# Side-chain swaps in an antibody against a Clan AA aspartic protease

The target is a Clan AA aspartic protease: MLTLKVYSPSGDKNIVLTFKVDTGFAGGIILPYDIYAKLELTIAEEPYPLIGRFATGSAIKLYRAYTKVELEERAVFHVYAYSSPYIAKKLIGREFLNKLKLLLNGPQKTLEILNNFAKNNNT

The starting antibody Fv, numbered sequentially along each chain: VH: EVQLVQSGAEVKKPGASVKVSCKASGYTFLIYLMHWVRQAPGQGLEWIGYIFPRHGDTTYRRKFQGRVTMTADTSTSTVYMELSSLRSEDTAVYYCARAALSGTSENYFDYWGQGTLVTVSS VL: DVQVTQSPSSLSASVGDRVTITCRSSQSSSNPLDYDGYSWYLHKPGKAPQLLIYEYSNRASGVPDRFSGSGSGTDFTLTISSLQPEDFATYYCQQFYSERTTFGQGTKVEIK

Predicted structure:
Amino acid sequence: MLTLKVYSPSGDKNIVLTFKVDTGFAGGIILPYDIYAKLELTIAEEPYPLIGRFATGSAIKLYRAYTKVELEERAVFHVYAYSSPYIAKKLIGREFLNKLKLLLNGPQKTLEILNNFAKNNNT
Amino acid sequence: EVQLVQSGAEVKKPGASVKVSCKASGYTFLIYLMHWVRQAPGQGLEWIGYIFPRHGDTTYRRKFQGRVTMTADTSTSTVYMELSSLRSEDTAVYYCARAALSGTSENYFDYWGQGTLVTVSS
Amino acid sequence: DVQVTQSPSSLSASVGDRVTITCRSSQSSSNPLDYDGYSWYLHKPGKAPQLLIYEYSNRASGVPDRFSGSGSGTDFTLTISSLQPEDFATYYCQQFYSERTTFGQGTKVEIK
């Protein structure tokens, strides 16, 4: 389980949510649709849905918007948020995990780290 | 209060089309799926399809693909279901039904319209 | 398409009887998003259908305790522990799978 702050497209709204990590999901995050709508992600939504397909043979339409998320007020990521009206789950997928892995093992984000220097003492 | 108010009964001849309306009130129209379900005399409930009003996206039962068209008018919070090439077996009561919002984790119909009788007779 | 078979198609019972209705689906609805569901509806002539049970076993608001649901995978059951006069109706199970809904054919419950 990971806790993320998810931002609206304008950045003026946010909500802190706890997500289950699901390595079977290739995308960024999955949000319940009521939350997706409250964050106004519907405004930044891509015009065409994608088809999500599961091993059971079930297929669903997924809408998505590129959004900003923040891990523990320290690490900022840009990932796709996915939703549909019948989705109630909060999931983190491989797109997010791959970006987290790059942050942990890749080149430093020196400016971002410096901006969070005082907060680093608290995490 | 959530309400779904449907248009009145219709009598049609075979080969005609019918357009049934469902006016929604008391909730955020754009973010809930609207389904259509019918019941022919002496028969069970039969799902026809749904529309997502925000995008106009539809999913129809395969049996109705090519004969049914669902549309939404966001300015009036109204969904329409049009069924073409009517046959006598299309005689039924047609219901609109709102799917519960995904925050409850299941897709089930929490509010229904009062039903619209469509009679197809020679 | 998913097939949902409901049994029995009709039954006769007396007030106070325990009534059990079953449904079997051709398709299990297990998936990572857990958005598939099984639900039960009551339908009386001249009225809109009424939700009784959602998510296998949850009673809808205002539904009496005598109604209960159970099941898993492809099999699910509605039980009325003590049939009341207002329970004469046709009962439908419903499965949501892959953005589509399928109803069982219905079970008509009649008083003896």
């Amino acid at each position: 389980m990971l806790t993320l702050k998810v931002y609206s497209p304008s950045g003026d709204k946010n909500i802190v949510l706890t997500f289950k990590v699901d390595t079977g999901f290739a995308g960024g995050i999955i949000l319940p649709y009521d939350i997706y709508a409250k964050l106004e992600l519907t405004i930044a939504e891509e015009p065409y849905p994608l088809i999500g397909r599961f091993a059971t043979g079930s297929a669903i339409k997924l809408y998505r918007a590129y959004t900003k998320v923040e891990l523990e007020e320290r690490a900022v990521f840009h990932v796709y948020a996915y939703s549909s009206p019948y989705i109630a789950k909060k999931l983190i997928g491989r797109e997010f995990l791959n970006k987290l892995k790059l942050l942990l093992n890749g080149p430093q984000k020196t400016l971002e780290i410096l901006n969070n220097f005082a907060k680093n003492n608290n995490t | 209060e959530v309400q779904l108010v449907q248009s009145g009964a219709e009598v049609k001849k075979p080969g005609a089309s019918v357009k049934v309306s469902c006016k929604a009130s008391g909730y955020t129209f754009l973010i809930y799926l609207m389904h259509w379900v019918r019941q022919a005399p002496g028969q069970g409930l039969e799902w026809i399809g749904y529309i997502f009003p925000r995008h106009g996206d539809t999913t129809y039962r395969r049996k109705f693909q090519g004969r049914v068209t669902m549309t939404a008018d966001t300015s009036t919070s109204t969904v329409y279901m049009e069924l073409s090439s009517l046959r006598s077996e299309d005689t039924a009561v047609y219901y609109c039904a709102r799917a519960a919002l995904s925050g409850t984790s299941e897709n089930y119909f929490d509010y229904w319209g009062q039903g619209t009788l469509v009679t197809v007779s020679s | 398409d998913v097939q949902v078979t409901q049994s029995p198609s009709s039954l006769s019972a007396s007030v106070g009887d325990r009534v059990t209705i079953t449904c079997r689906s051709s398709q299990s609805s297990s998936n990572p998003l857990d958005y598939d569901g099984y639900s039960w509806y009551l339908h009386k002539p001249g009225k809109a259908p009424q939700l009784l049970i959602y998510e296998y076993s949850n009673r809808a608001s205002g539904v009496p305790d005598r109604f209960s649901g159970s099941g898993s995978g492809t099999d699910f059951t509605l039980t009325i522990s003590s049939l009341q006069p207002e329970d004469f109706a046709t009962y439908y199970c419903q499965q949501f799978y892959s953005e589509r809904t399928t109803f069982g054919q219905g079970t008509k419950v009649e008083i003896k």

Every structure and binding outcome here comes from computation, not from experiment.

Round 1. The first swap is H:arginine 54 to lysine, in CDR-H2 (H: and L: mark the antibody's heavy and light chains, and unprefixed residues are the target's). The starting design, our first reference, has no reliable pose, so the arginine's contacts are unknown. Predicted binding is about the same, and the reference stays. The lysine rests against Thr42 and hydrogen-bonds to its backbone, perhaps standing in for a similarly long, positive side chain.

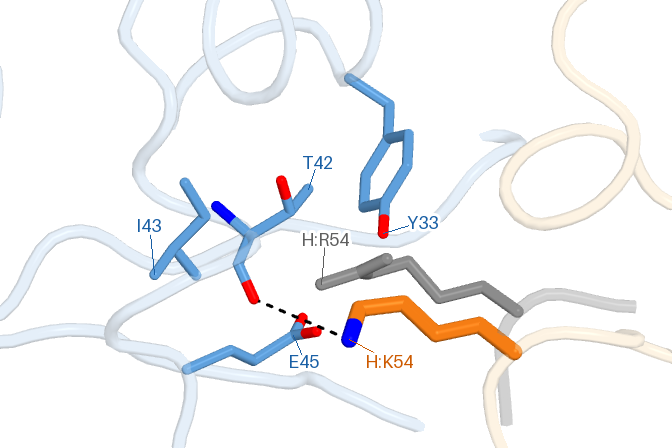
H:arginine 54 to lysine, with the old side chain gray, the new one orange, and target residues Tyr33, Thr42, Ile43 and Glu45 blue. Only one of the repeated predictions is pictured each time, with dashes for its possible hydrogen bonds; the description keeps to bonds found in a majority of the models.

Round 2. In CDR-L3, the swap is L:serine 98 to methionine, again with no known contacts for the old residue. The variant is expected to be a weaker binder and is dropped. Its pose is also uncertain, so contacts cannot explain the loss.

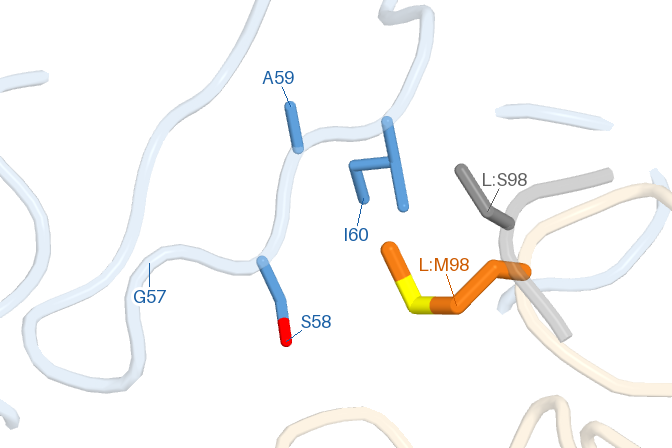
L:serine 98 to methionine, beside target residues Gly57, Ser58, Ala59 and Ile60.

Round 3. Changing H:serine 102 to tryptophan puts a large ring system into CDR-H3, replacing a small residue whose partners are unknown. The predicted effect is negative, so serine stays. Bulk may be the problem, but there is no dependable pose to check.

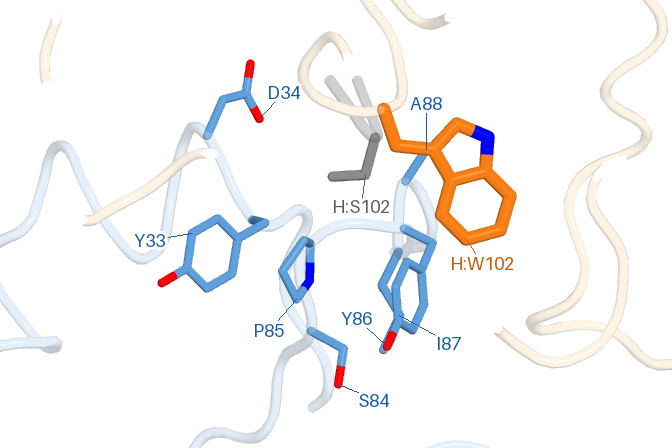
H:serine 102 to tryptophan, with target residues Tyr33, Asp34 and Ser84 through Ala88.

Round 4. Back in CDR-L3 comes L:glutamate 99 to leucine, where the glutamate's contacts are likewise unresolved. This variant is predicted to bind more tightly and becomes the reference. The complex now has a well-defined pose, with leucine against Phe54, Ile60 and Tyr86. That largely nonpolar patch probably suits a hydrocarbon better than a carboxylate, which is costly to pull out of water.

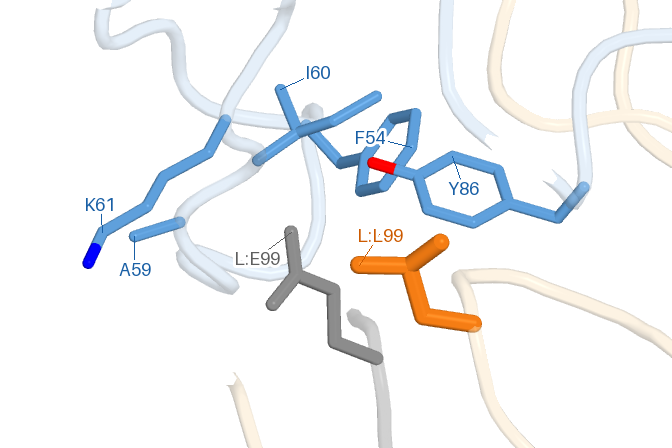
L:glutamate 99 to leucine, among target residues including Phe54, Ile60 and Tyr86.

Round 5. Next door, L:serine 98 to glycine removes a side chain that, in the new reference, touches and hydrogen-bonds to Thr56. The result is a large predicted loss, and serine is retained. The antibody can no longer be placed reliably. Losing the hydroxyl may matter, as may the flexibility glycine adds to a loop.

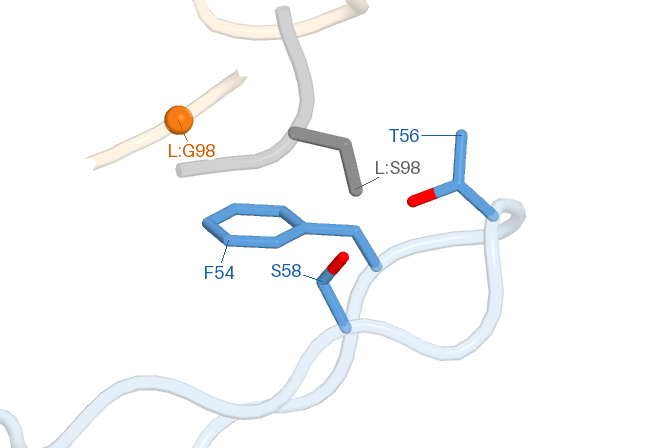
L:serine 98 to glycine, with target residues Phe54, Thr56 and Ser58.

Round 6. This round changes H:arginine 54 to serine. The arginine lies against Thr42, hydrogen-bonds to its backbone and forms a salt bridge with Glu45. The variant is predicted to bind far more weakly and is set aside. No clear pose remains, plausibly because short, neutral serine can neither span those partners nor match the glutamate's charge.

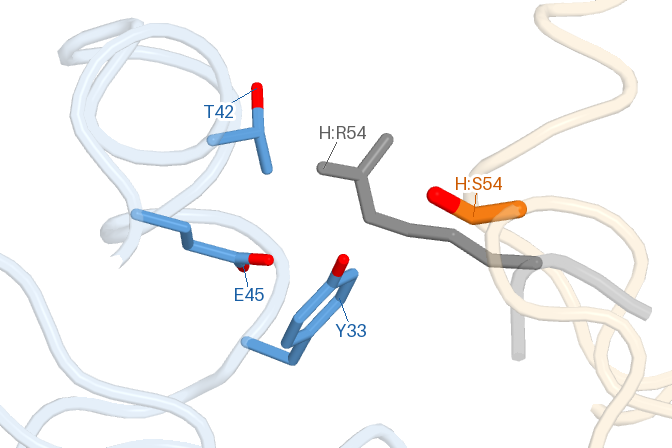
H:arginine 54 to serine, near target residues Tyr33, Thr42 and Glu45.

Round 7. In CDR-L1, L:tyrosine 35 to histidine replaces a residue that hydrogen-bonds to the Ala88 backbone and leans on Lys89. The predicted effect is roughly neutral, leaving the reference in place. Histidine only grazes Lys89, while H:Ile31 gains contact with Ala37 and L:Pro32 loses Asp22. Either the tyrosine's contacts contribute little or these shifts offset each other.

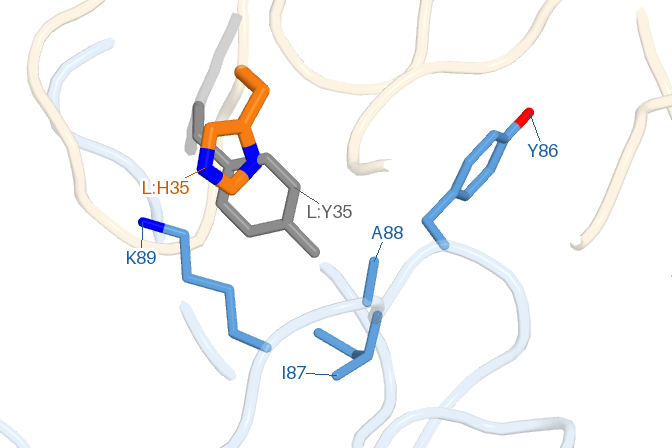
L:tyrosine 35 to histidine, alongside target residues Tyr86 through Lys89.

Round 8. The swap H:glutamate 106 to tyrosine alters a CDR-H3 residue with no consistent target contact. It is predicted to stabilize the complex and is carried forward. Tyrosine nestles against Pro32, Tyr86, Ile87 and Ala88, hydrogen-bonding to Asp34 and the Ile87 backbone. Its ring and hydroxyl likely suit a site where glutamate could be repelled by Asp34. That apparently outweighs two lost contacts, H:Leu101 with Pro85 and L:Pro32 with Asp22.

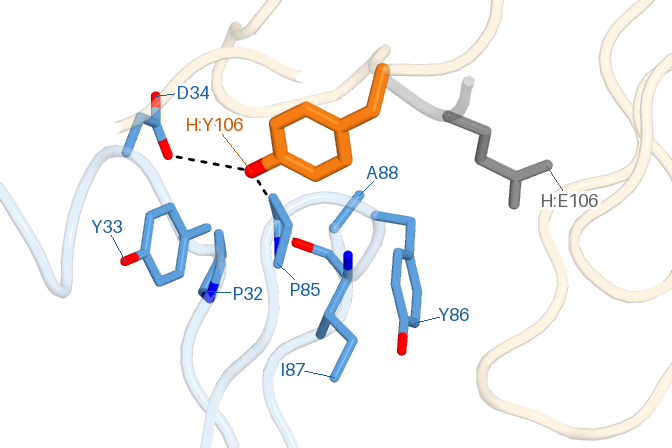
H:glutamate 106 to tyrosine, with target residues Pro32 through Asp34 and Pro85 through Ala88.

Round 9. Next is H:phenylalanine 52 to isoleucine, at a CDR-H2 position whose ring sits against Tyr33 and Pro85. This design is expected to be a much weaker binder, so phenylalanine stays. The pose becomes uncertain. Both residues are hydrophobic, which suggests that the ring's flat shape and reach are what count.

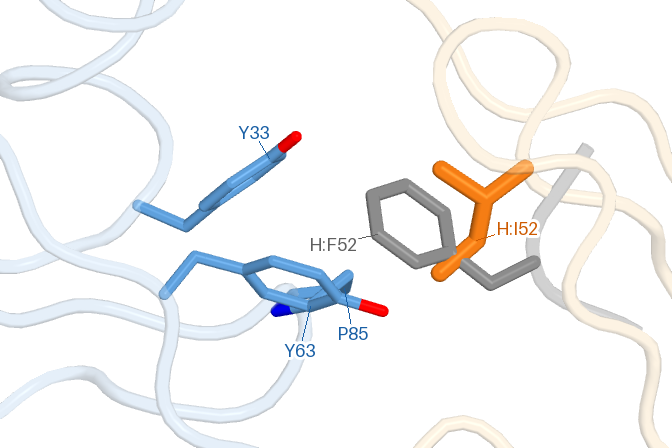
H:phenylalanine 52 to isoleucine, beside target residues Tyr33, Tyr63 and Pro85.

Round 10. In CDR-L1, L:aspartate 34 to valine replaces an acid that only brushes Lys89. The predicted effect is positive, making this the new reference. Valine contacts Tyr86, and its neighbors engage too: L:Pro32 meets Phe54 and makes a backbone hydrogen bond to Lys89, while L:Leu33 reaches Leu62. Although H:Leu101 loses the target's Asp34, a nonpolar residue here seems to help the whole loop settle onto the hydrophobic patch.

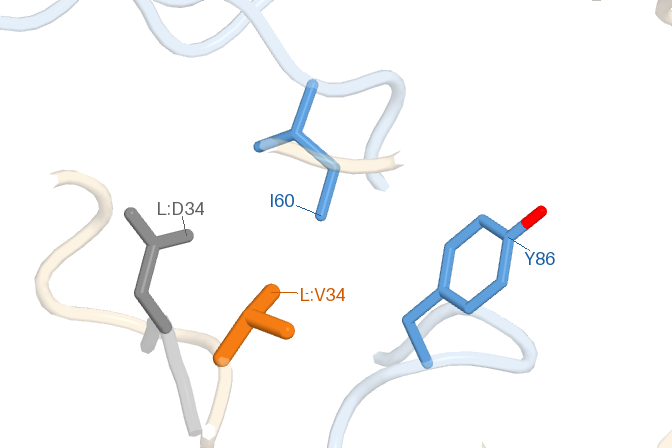
L:aspartate 34 to valine, with target residues Ile60 and Tyr86.

Round 11. The adjacent swap, L:leucine 33 to lysine, changes a residue touching Phe54, Ile60 and Leu62. It is predicted to destabilize the complex and is not kept. Lysine finds no lasting partner, probably because its charge fits poorly among nonpolar side chains. L:Tyr35 picks up Tyr86, but H:Phe52 loses Tyr63, and L:Asn31 loses both Phe54 and its hydrogen bond to Ser58.

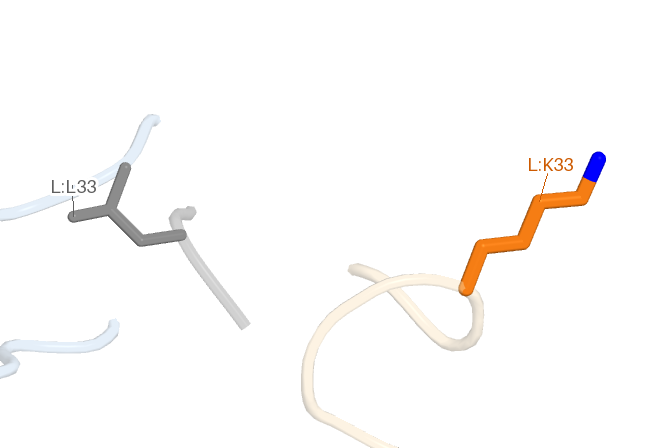
L:leucine 33 to lysine, with the old binder laid onto the new pose and no target residue near enough to draw.

Round 12. Changing H:threonine 104 to valine trades a hydroxyl for a methyl at a CDR-H3 position that skims Ala88. Predicted binding is essentially unchanged, and the reference stands. Valine makes the same glancing contact, while H:Tyr106 gains contact with Pro32 and L:Asn31 loses Phe54. The position may be too peripheral for this difference to matter.

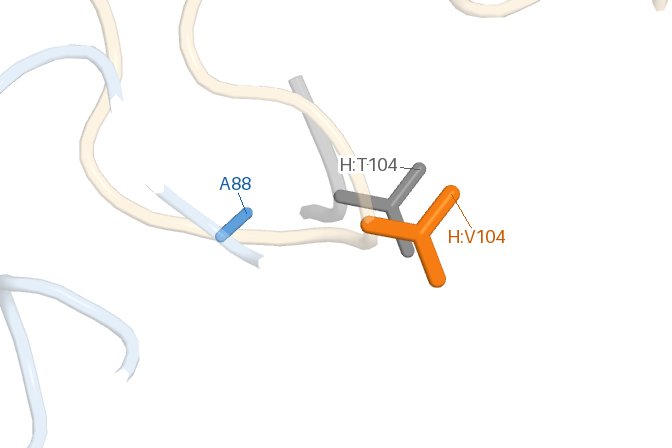
H:threonine 104 to valine, next to target residue Ala88.

Round 13. In CDR-H1, H:histidine 35 to isoleucine alters a residue with no persistent hold on the target. A predicted loss follows, and histidine stays. Isoleucine makes no regular contact either, but H:Leu101 trades Tyr33 for Asp34, H:Phe52 loses Tyr63, and L:Asn31 loses its bond to Ser58. Direct contacts do not explain the result, though the histidine may support nearby loops.

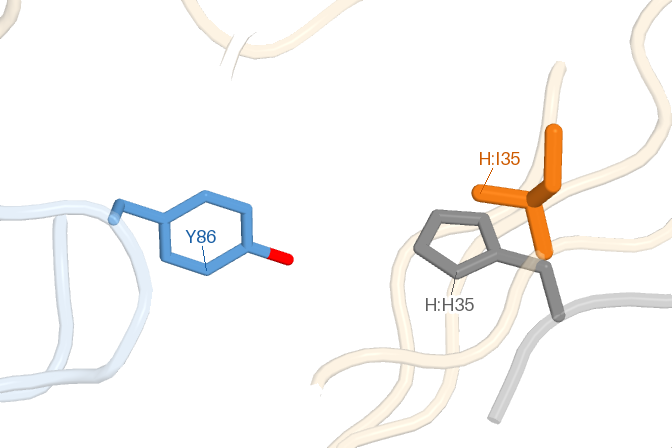
H:histidine 35 to isoleucine, with target residue Tyr86.

Round 14. The swap H:arginine 54 to threonine revisits the residue that engages Thr42 and pairs with Glu45. The predicted effect is strongly negative, so arginine remains. As with serine, no trustworthy pose emerges. Lysine was tolerated, albeit in the starting design, so length and positive charge look like the important features.

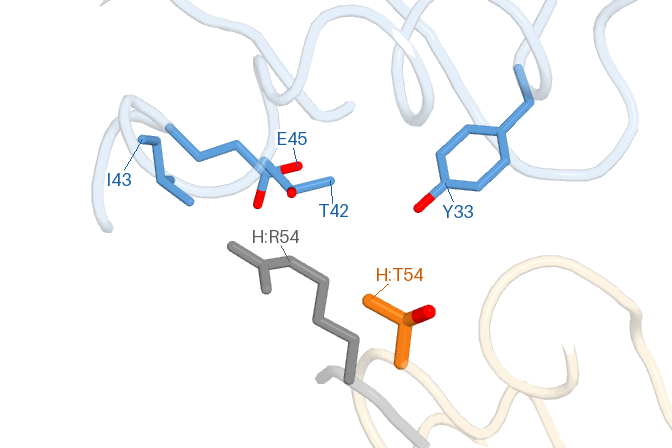
H:arginine 54 to threonine, near target residues Tyr33, Thr42, Ile43 and Glu45.

Round 15. In CDR-L3, L:leucine 99 to serine shortens a side chain resting on Ile60 and Tyr86. The variant is predicted to bind much more weakly and is discarded. Serine keeps Tyr86 but misses Ile60, and the bond from L:Asn31 to Ser58 disappears. With both glutamate and serine trailing leucine, this site appears to need nonpolar bulk.

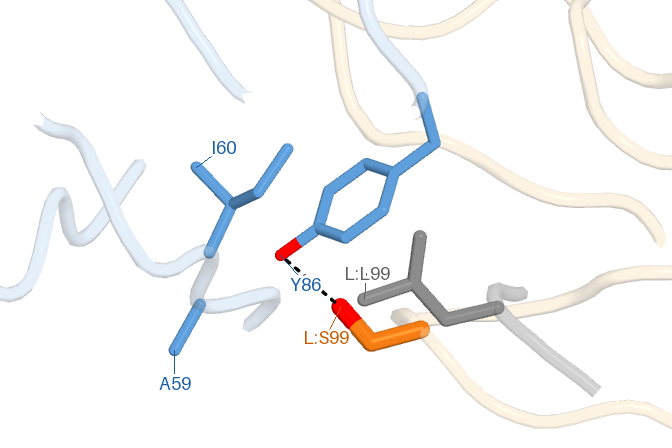
L:leucine 99 to serine, beside target residues Ala59, Ile60 and Tyr86.

Round 16. In CDR-L1, L:tyrosine 35 to aspartate replaces a ring now lying against Ala88 and Lys89. This design is expected to be a stronger binder and becomes the reference. Aspartate forms a salt bridge with Lys89, while H:Leu101 regains Pro85 and L:Asn31 loses its bond to Ser58. The likely advantage is a negative charge facing the lysine, which neither tyrosine nor histidine supplies.

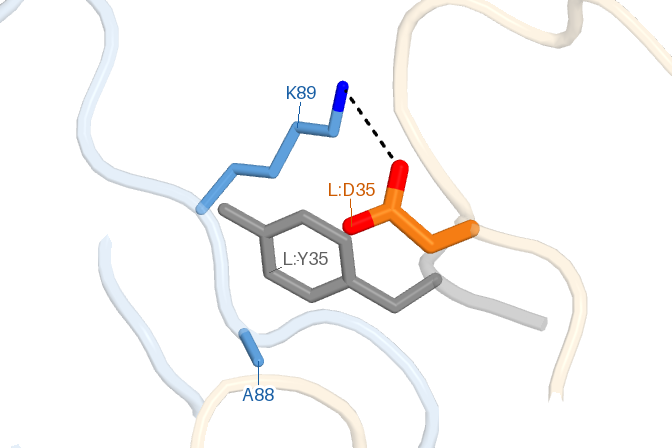
L:tyrosine 35 to aspartate, with target residues Ala88 and Lys89.

The best design overall comes from round 16 and is predicted to bind far more tightly than the start, with a confidently modelled interface. It carries H:glutamate 106 to tyrosine, L:aspartate 34 to valine, L:tyrosine 35 to aspartate and L:glutamate 99 to leucine.

Its sequence is: VH: EVQLVQSGAEVKKPGASVKVSCKASGYTFLIYLMHWVRQAPGQGLEWIGYIFPRHGDTTYRRKFQGRVTMTADTSTSTVYMELSSLRSEDTAVYYCARAALSGTSYNYFDYWGQGTLVTVSS VL: DVQVTQSPSSLSASVGDRVTITCRSSQSSSNPLVDDGYSWYLHKPGKAPQLLIYEYSNRASGVPDRFSGSGSGTDFTLTISSLQPEDFATYYCQQFYSLRTTFGQGTKVEIK

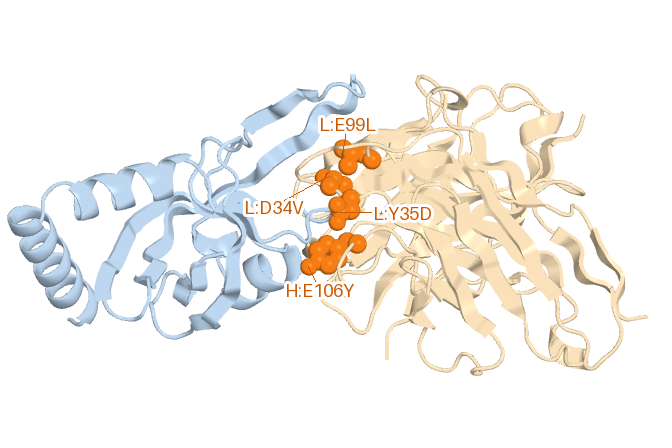
The whole final complex, with the target pale blue, the antibody pale orange and the side chains that differ from the start as orange spheres.

Against this target, the predictions favor nonpolar light-chain residues over the patch formed by Phe54, Ile60, Leu62 and Tyr86. L:Leu33, L:Val34 and L:Leu99 cover it, and each outperforms a charged alternative. Beside them, small, polar L:Ser98 is preferred to methionine or glycine, and hydrogen-bonds to Ser58 in the final model.

On the heavy chain, they favor aromatic rings: H:Phe52 against Tyr33, Tyr63 and Pro85, and H:Tyr106 against Tyr33 and Tyr86 through Ala88, with a hydrogen bond to Asp34. Charge is favored where it meets an opposite partner, as H:Arg54 does with Glu45 and L:Asp35 with Lys89. H:Asp57 pairs similarly with Lys61, though no swap tests it.

The predictions argue against short, neutral replacements for H:Arg54, removing the ring of H:Phe52, shrinking L:Leu99 to serine, or putting tryptophan at H:Ser102 or isoleucine at H:His35. Above all, they favor keeping the hydrophobic patch covered and reserving charges for positions that can reach a partner.